The target is an ArsR family transcriptional regulator from Actinomycetota.

Target sequence: MTAPLQQMKADLFKAMGNPMRIRVLELLCERERSVGEMLVELGVGASALSQQLGVLRGTGLVLARREASAVYYSVTSPRVADLLAVGRQLRADLLSLQVDMLTDLRAEEDADSKDDTAGSADDTSALHAELRNS

Starting minibinder sequence: DVVEILEKLAELMADKDEESAKAIDKAIKGYQAAQNGEPPPPPDEDLRNIDIEDIILMINTLRAQYKGQEIAEQIEELLQKVEDLR

All structures and outcomes described here are computed by a structure prediction model, and none has been tested experimentally.

The first candidate makes two replacements in the starting binder: D to S at position 44 and T to Q at position 61. Loop residue D44 has no stable contact, while T61, on the third helix, rests against the target's V35, A46, L49 and S50. The candidate is predicted to bind much more weakly, and the starting design remains the parent sequence. The model cannot place it reliably on the target. A longer, polar glutamine may suit this largely nonpolar patch poorly, although the loop change could also contribute.

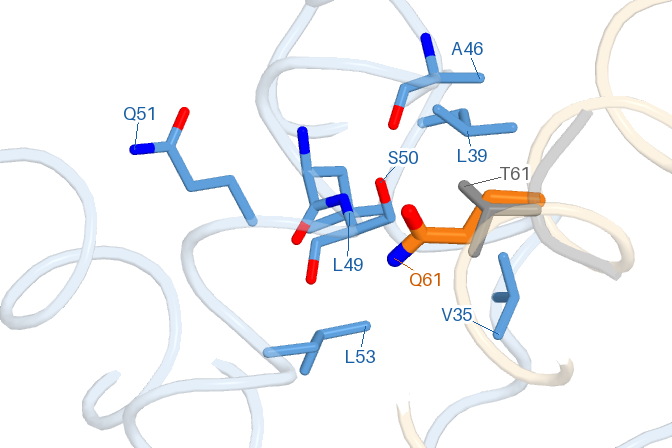
T to Q at position 61, overlaid on the parent's pose, with the old side chain in gray, the new one in orange and target residues, including V35, A46, L49 and S50, in blue. Only one of the repeated predictions is pictured each time, with dashes for its possible hydrogen bonds; the text goes by what most predictions agree on, which may be fewer bonds.

The next candidate changes D to Q at position 46, R to F at position 48 and M to S at position 58. D46 makes no lasting contact, R48 lies against target G58 and hydrogen bonds to its backbone, and M58 grazes target S50. This combination comes out far behind in the prediction, with no dependable binding mode. Phenylalanine has no side-chain hydrogen bond donor to offer the target backbone, which is one possible cause.

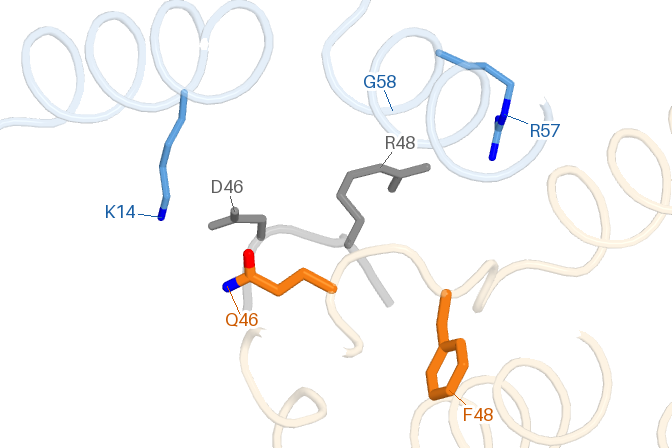
R to F at position 48 and D to Q at position 46, overlaid on the parent's pose near target K14, R57 and G58.

Another candidate combines D to E at position 46, D to S at position 54 and T to I at position 61. In the parent, D46 is uninvolved, D54 forms a salt bridge with target R57, and T61 sits in the patch around target V35. Predicted binding is far weaker, and the binder's position is uncertain. Serine cannot supply the charge that pairs with R57, but the effects of the three replacements cannot be separated.

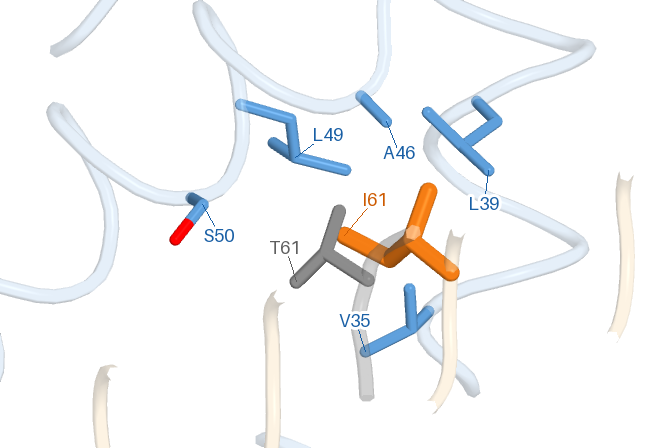
T to I at position 61, beside target V35, L39, A46, L49 and S50.

E to P at position 19 is then tried with D to L at position 46 and L to Y at position 47. E19 only brushes target S47, D46 has no regular partner, and L47 leans on target V55. The prediction puts this candidate far behind and finds no clear placement for it. Proline may disturb the binder's second helix, and tyrosine may fit against V55 less well than leucine.

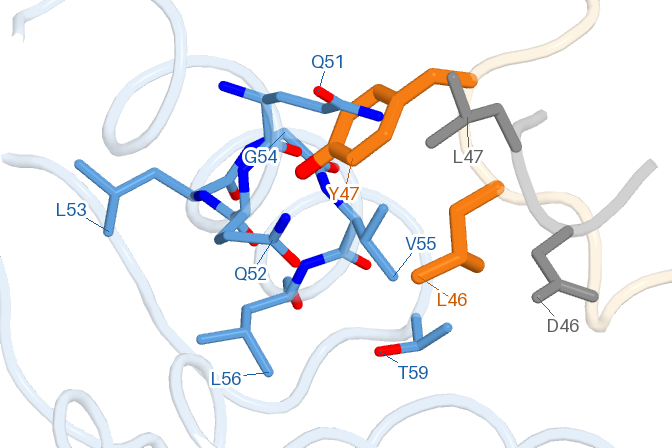
L to Y at position 47 and D to L at position 46, overlaid on the parent's pose near target Q51, G54, V55 and T59.

The fifth candidate carries D to E at position 46, R to D at position 48 and L to F at position 57. D46 stays off the target, R48 bonds to the backbone of target G58, and L57 nestles among target S50, L53 and Y73. It is predicted to bind much more weakly, without a settled pose. Aspartate gives up the donor at 48, and a rigid ring at 57 may crowd the space that leucine fills.

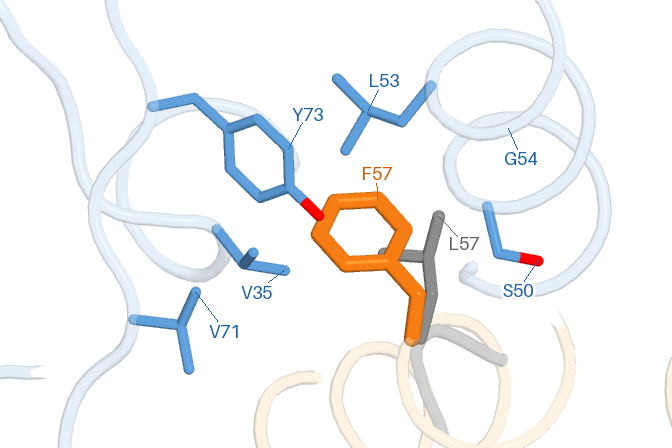
L to F at position 57, overlaid on the parent's pose among target S50, L53, V71 and Y73.

T to I at position 61 is next paired with A to V at position 64. Both original residues touch target V35, and T61 also reaches A46, L49 and S50. The pair comes out ahead in the prediction and is carried forward as the new parent sequence. I61 contacts target V35, A46 and S50, and V64 stays on V35. Binder L57 moves from target L53 and Y73 to R57 and A64, while binder R63 settles against target S69, away from the like charge of R66. The larger nonpolar side chains probably cover V35 better, though neither is tested alone. The result also shows that isoleucine at 61 can be accommodated.

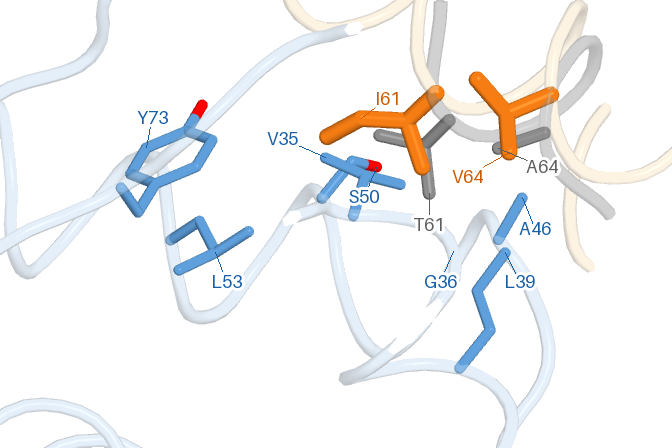
T to I at position 61 and A to V at position 64, around target V35, L39, A46 and S50.

On this parent, a candidate changes D to E at position 51, L to K at position 62 and E to D at position 83. D51 and E83 form salt bridges with target R57 and R66, respectively, and L62 touches target A46. Binding is predicted to be far weaker, and no trustworthy pose emerges. Both acids keep their charge but change length, which may misalign the bridges, and lysine brings a charge next to a nonpolar residue.

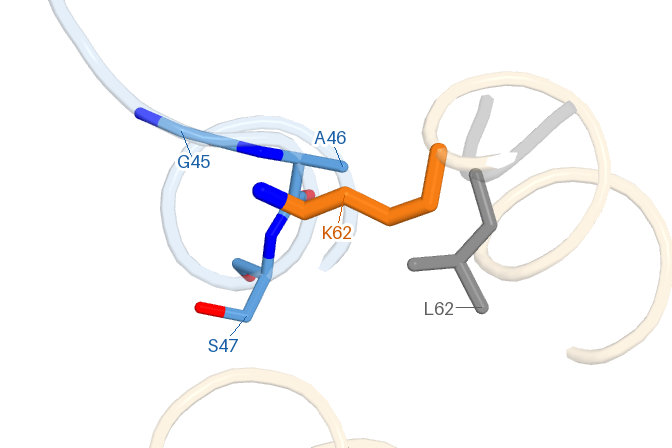
L to K at position 62, overlaid on the parent's pose beside target G45, A46 and S47.

The following candidate has E to I at position 45 and R to I at position 63. Loop residue E45 has no persistent contact, whereas R63 rests on target S69 and hydrogen bonds to its backbone. It comes out behind in the prediction. I45 gains contact with target K14, A15 and V55, but I63 no longer engages the target. The new packing may be worth less than the lost contact with the S69 loop.

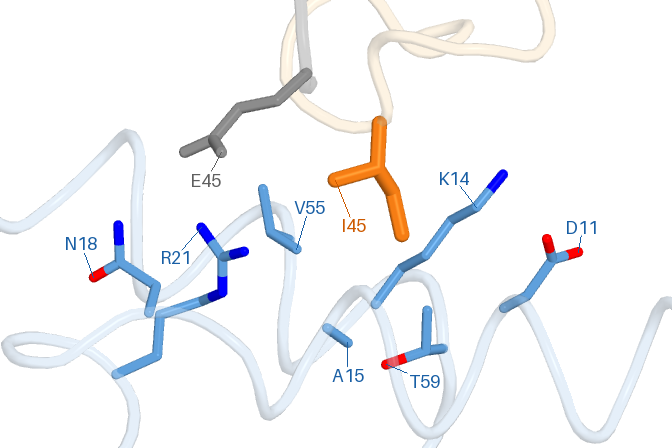
E to I at position 45, near target K14, A15 and V55.

R to E at position 48 is tested alongside E to Y at position 53. In the current parent, R48 lies along target G54 and V55, and E53 just reaches target R57. The candidate is predicted to bind far more weakly and cannot be positioned with confidence. Reversing the charge at 48 may be unfavorable, as may removing an acid near R57.

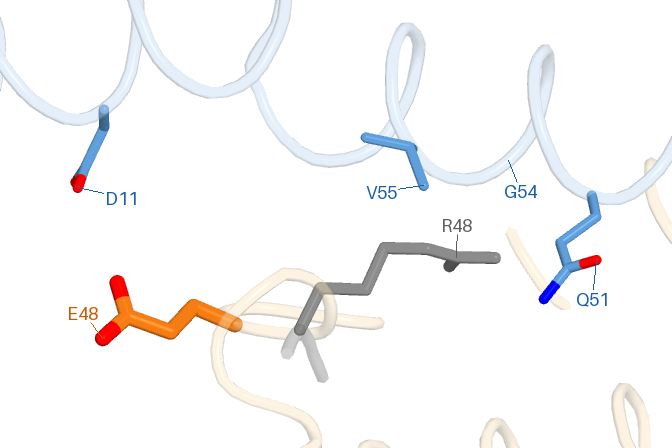
R to E at position 48, with target D11, Q51, G54 and V55.

The tenth candidate changes N to Y at position 60 and I to L at position 61. N60 touches target V71, and I61 covers target V35, A46 and S50. The prediction leaves it far behind the parent. Y60 nevertheless adds contact with V35 and a hydrogen bond to the backbone of target S69, and L61 extends to target L39 and L49. Binder L57 slides back to target S50 and L53, and R63 loses its packing against S69. The added bulk may push the helix into a poorer seating despite the new contacts.

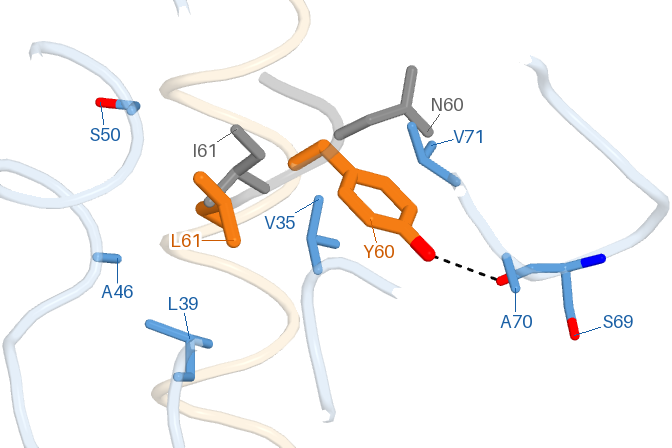
I to L at position 61 and N to Y at position 60, among target V35, L39, A46, S69 and V71.

D to S at position 54 returns, this time with E to R at position 83. The original acids pair with target R57 and R66, respectively. Predicted binding is much weaker, and the complex has no well-defined arrangement. The likely reason is electrostatic: neither new residue can form the original salt bridge, and R83 would bring a positive charge toward R66.

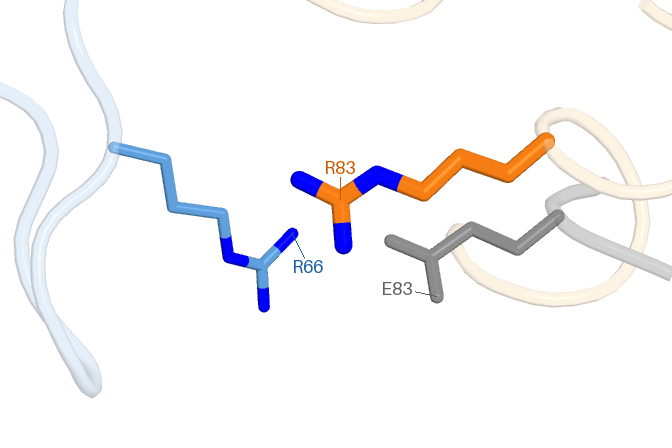
E to R at position 83, with target R66.

Three replacements follow: R to H at position 48, M to F at position 58 and N to A at position 60. R48 lies along target G54 and V55, M58 skims target S50, and N60 touches target V71. This candidate is predicted to bind much more tightly and becomes the parent sequence. H48 hydrogen bonds to the backbone of target G54 and lies against G54 and G58. F58 covers target S47 and S50, while A60 only brushes target R66 and V71. Binder I61 now reaches target Y73, although R63 loses its backbone hydrogen bond and again approaches R66, and L62 leaves target A46.

Glycine and serine leave a helix surface open to flat rings, which may explain the fit of H48 and F58. A small residue at 60 may also let the binder sit closer. The gain belongs to the three replacements together.

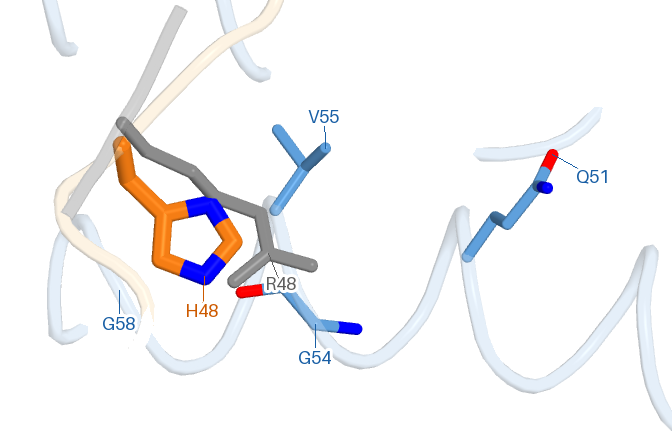
R to H at position 48, beside target Q51, G54, V55 and G58.

The new parent receives L to Y at position 57 and D to A at position 84. L57 contacts target R57, A64 and R66, and D84 has no consistent partner. The candidate comes out behind in the prediction. Y57 hydrogen bonds to the backbone of target A64 and reaches V71, but leaves R57, while A84 remains off the target. Binder H48 also loses target G58, and I56 loses target R66, suggesting that the larger ring displaces other parts of the interface.

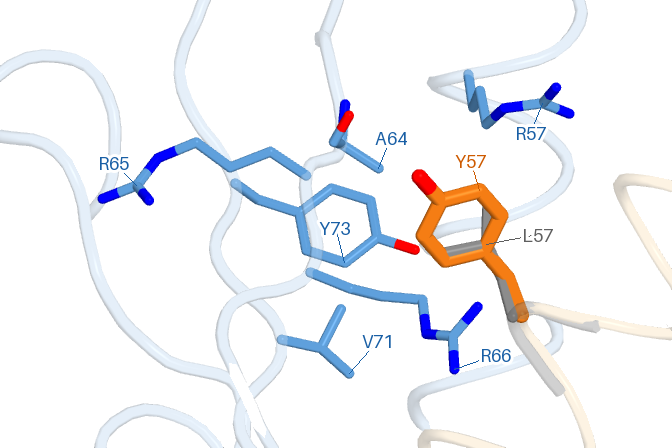
L to Y at position 57, among target R57, A64, R66 and V71.

A further candidate changes I to T at position 5, H to R at position 48 and Q to E at position 65. I5 is outside the interface, H48 bonds to the backbone of target G54, and Q65 bonds to that of target A46. It is predicted to bind much more weakly. R48 touches G54 and V55 without the hydrogen bond, E65 keeps the contacts of glutamine, and T5 makes none. The lost bond may matter, but the contacts alone do not account for so large a drop.

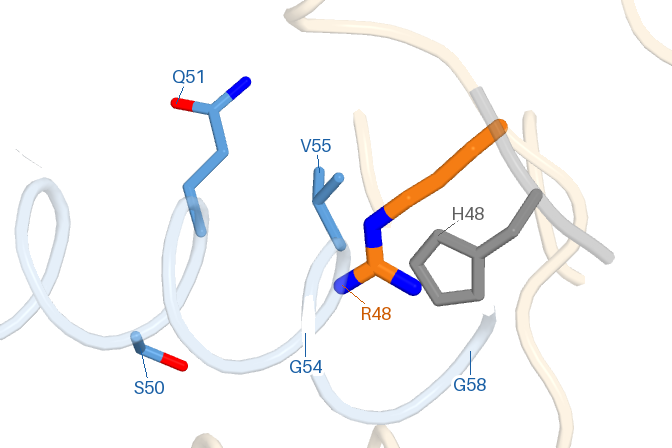
H to R at position 48, near target G54, V55 and G58.

F to Q at position 58 is combined with R to Y at position 63 and L to Y at position 79. F58 covers target S47 and S50, R63 touches target S69 close to R66, and L79 grazes R66. The prediction places this candidate behind. Q58 retains only a light touch on S50, Y63 disengages, and binder I61 loses target Y73. Y79 gains a hydrogen bond and binder E53 a salt bridge, both with R66, but these apparently do not offset the lost packing.

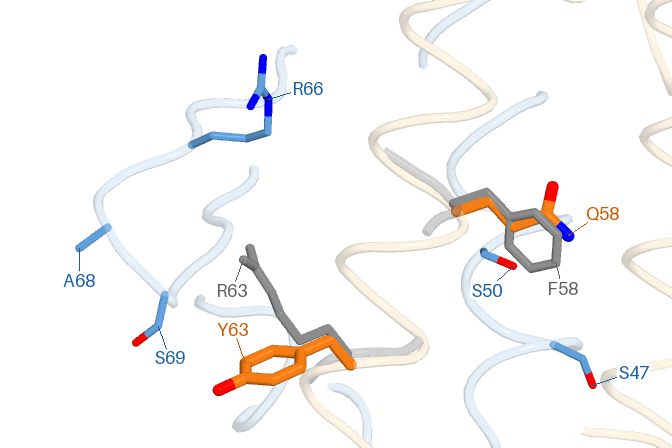
R to Y at position 63 and F to Q at position 58, near target S47, S50, R66 and S69.

The sixteenth candidate pairs H to R at position 48 with L to Y at position 57. H48 is hydrogen bonded to target G54, and L57 sits against target R57, A64 and R66. Weaker binding is predicted. R48 contacts both G54 and G58 but lacks the hydrogen bond. Y57 again bonds to the backbone of target A64 while leaving R57, and binder I56 again loses R66. Either replacement could be responsible.

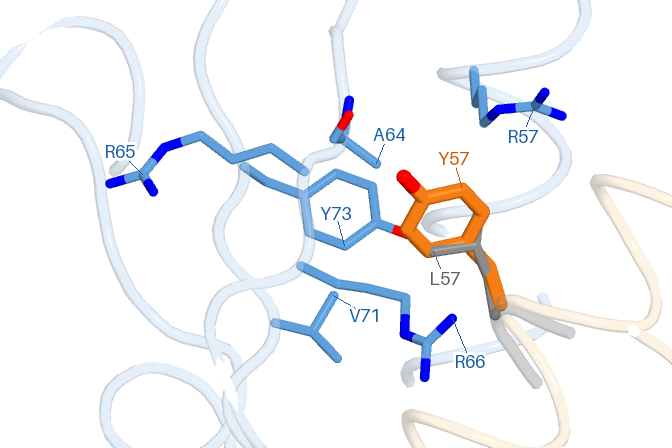
L to Y at position 57, with target R57, A64, R66 and Y73.

Two loop replacements come next: P to E at position 39 and E to D at position 45. Neither original residue holds a contact with the target. The candidate comes out behind in the prediction. E39 remains unengaged, while D45 gains a hydrogen bond to target N18 and a salt bridge with target R21. These contacts do not explain the outcome, though losing proline may loosen the loop.

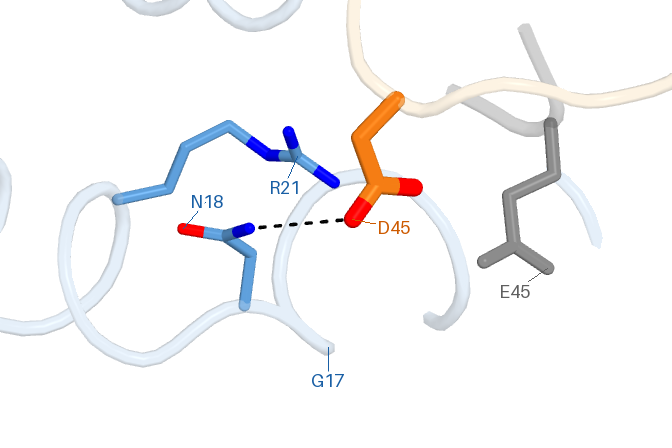
E to D at position 45, with the parent overlaid on the new pose near target G17, N18 and R21.

A to R at position 21 is tried with L to Y at position 57. A21, on the binder's second helix, has no stable contact, and L57 touches target R57, A64 and R66. This candidate is predicted to bind more weakly. Binder R21 stays off the target. Y57 bonds to the backbone of target A64 and contacts A64, R65, R66 and V71, while binder H48 gains target V55 and I56 once more loses R66. Tyrosine at 57 has now come out behind with three different partners, making it the likely common cause.

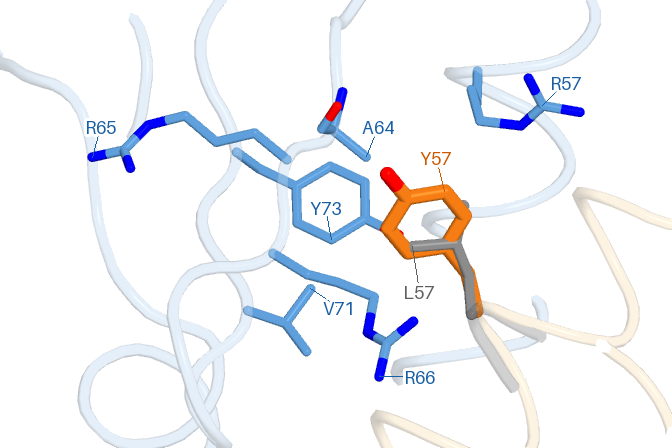
L to Y at position 57, beside target A64, R65, R66 and V71.

The best design overall is the twelfth candidate, which has a confidently modelled interface and is predicted to bind much more tightly than the starting binder. It carries R to H at position 48, M to F at position 58, N to A at position 60, T to I at position 61 and A to V at position 64.

Final sequence: DVVEILEKLAELMADKDEESAKAIDKAIKGYQAAQNGEPPPPPDEDLHNIDIEDIILFIAILRVQYKGQEIAEQIEELLQKVEDLR

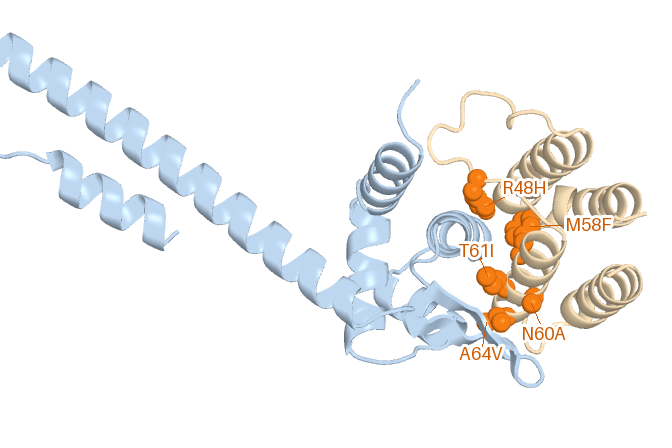
The final complex, with the target in pale blue, the binder in pale orange and side chains that differ from the start as orange spheres.

Against this target, the predictions favor an interface carried mainly by the binder's third helix. They favor branched nonpolar residues, I61 and V64, over target V35, an aromatic F58 across target S47 and S50, and a small residue at 60. Leucine is preferred at 57, with I56 resting on target R66. Around this core, the favored design has H48 and Q65 hydrogen bonding to the backbones of target G54 and A46, and R63 against target S69. Acids face the target's arginines, with D51 and D54 pairing with R57 and E83 with R66.

The predictions disfavor candidates that remove those acids, put an acid at 48, place an aromatic ring at 57, add bulk at 60 or give up R63. Because every replacement is tested in combination, these preferences are inferences. Extra contacts are a poor guide on their own, since several candidates gain hydrogen bonds or salt bridges and still come out behind in the prediction.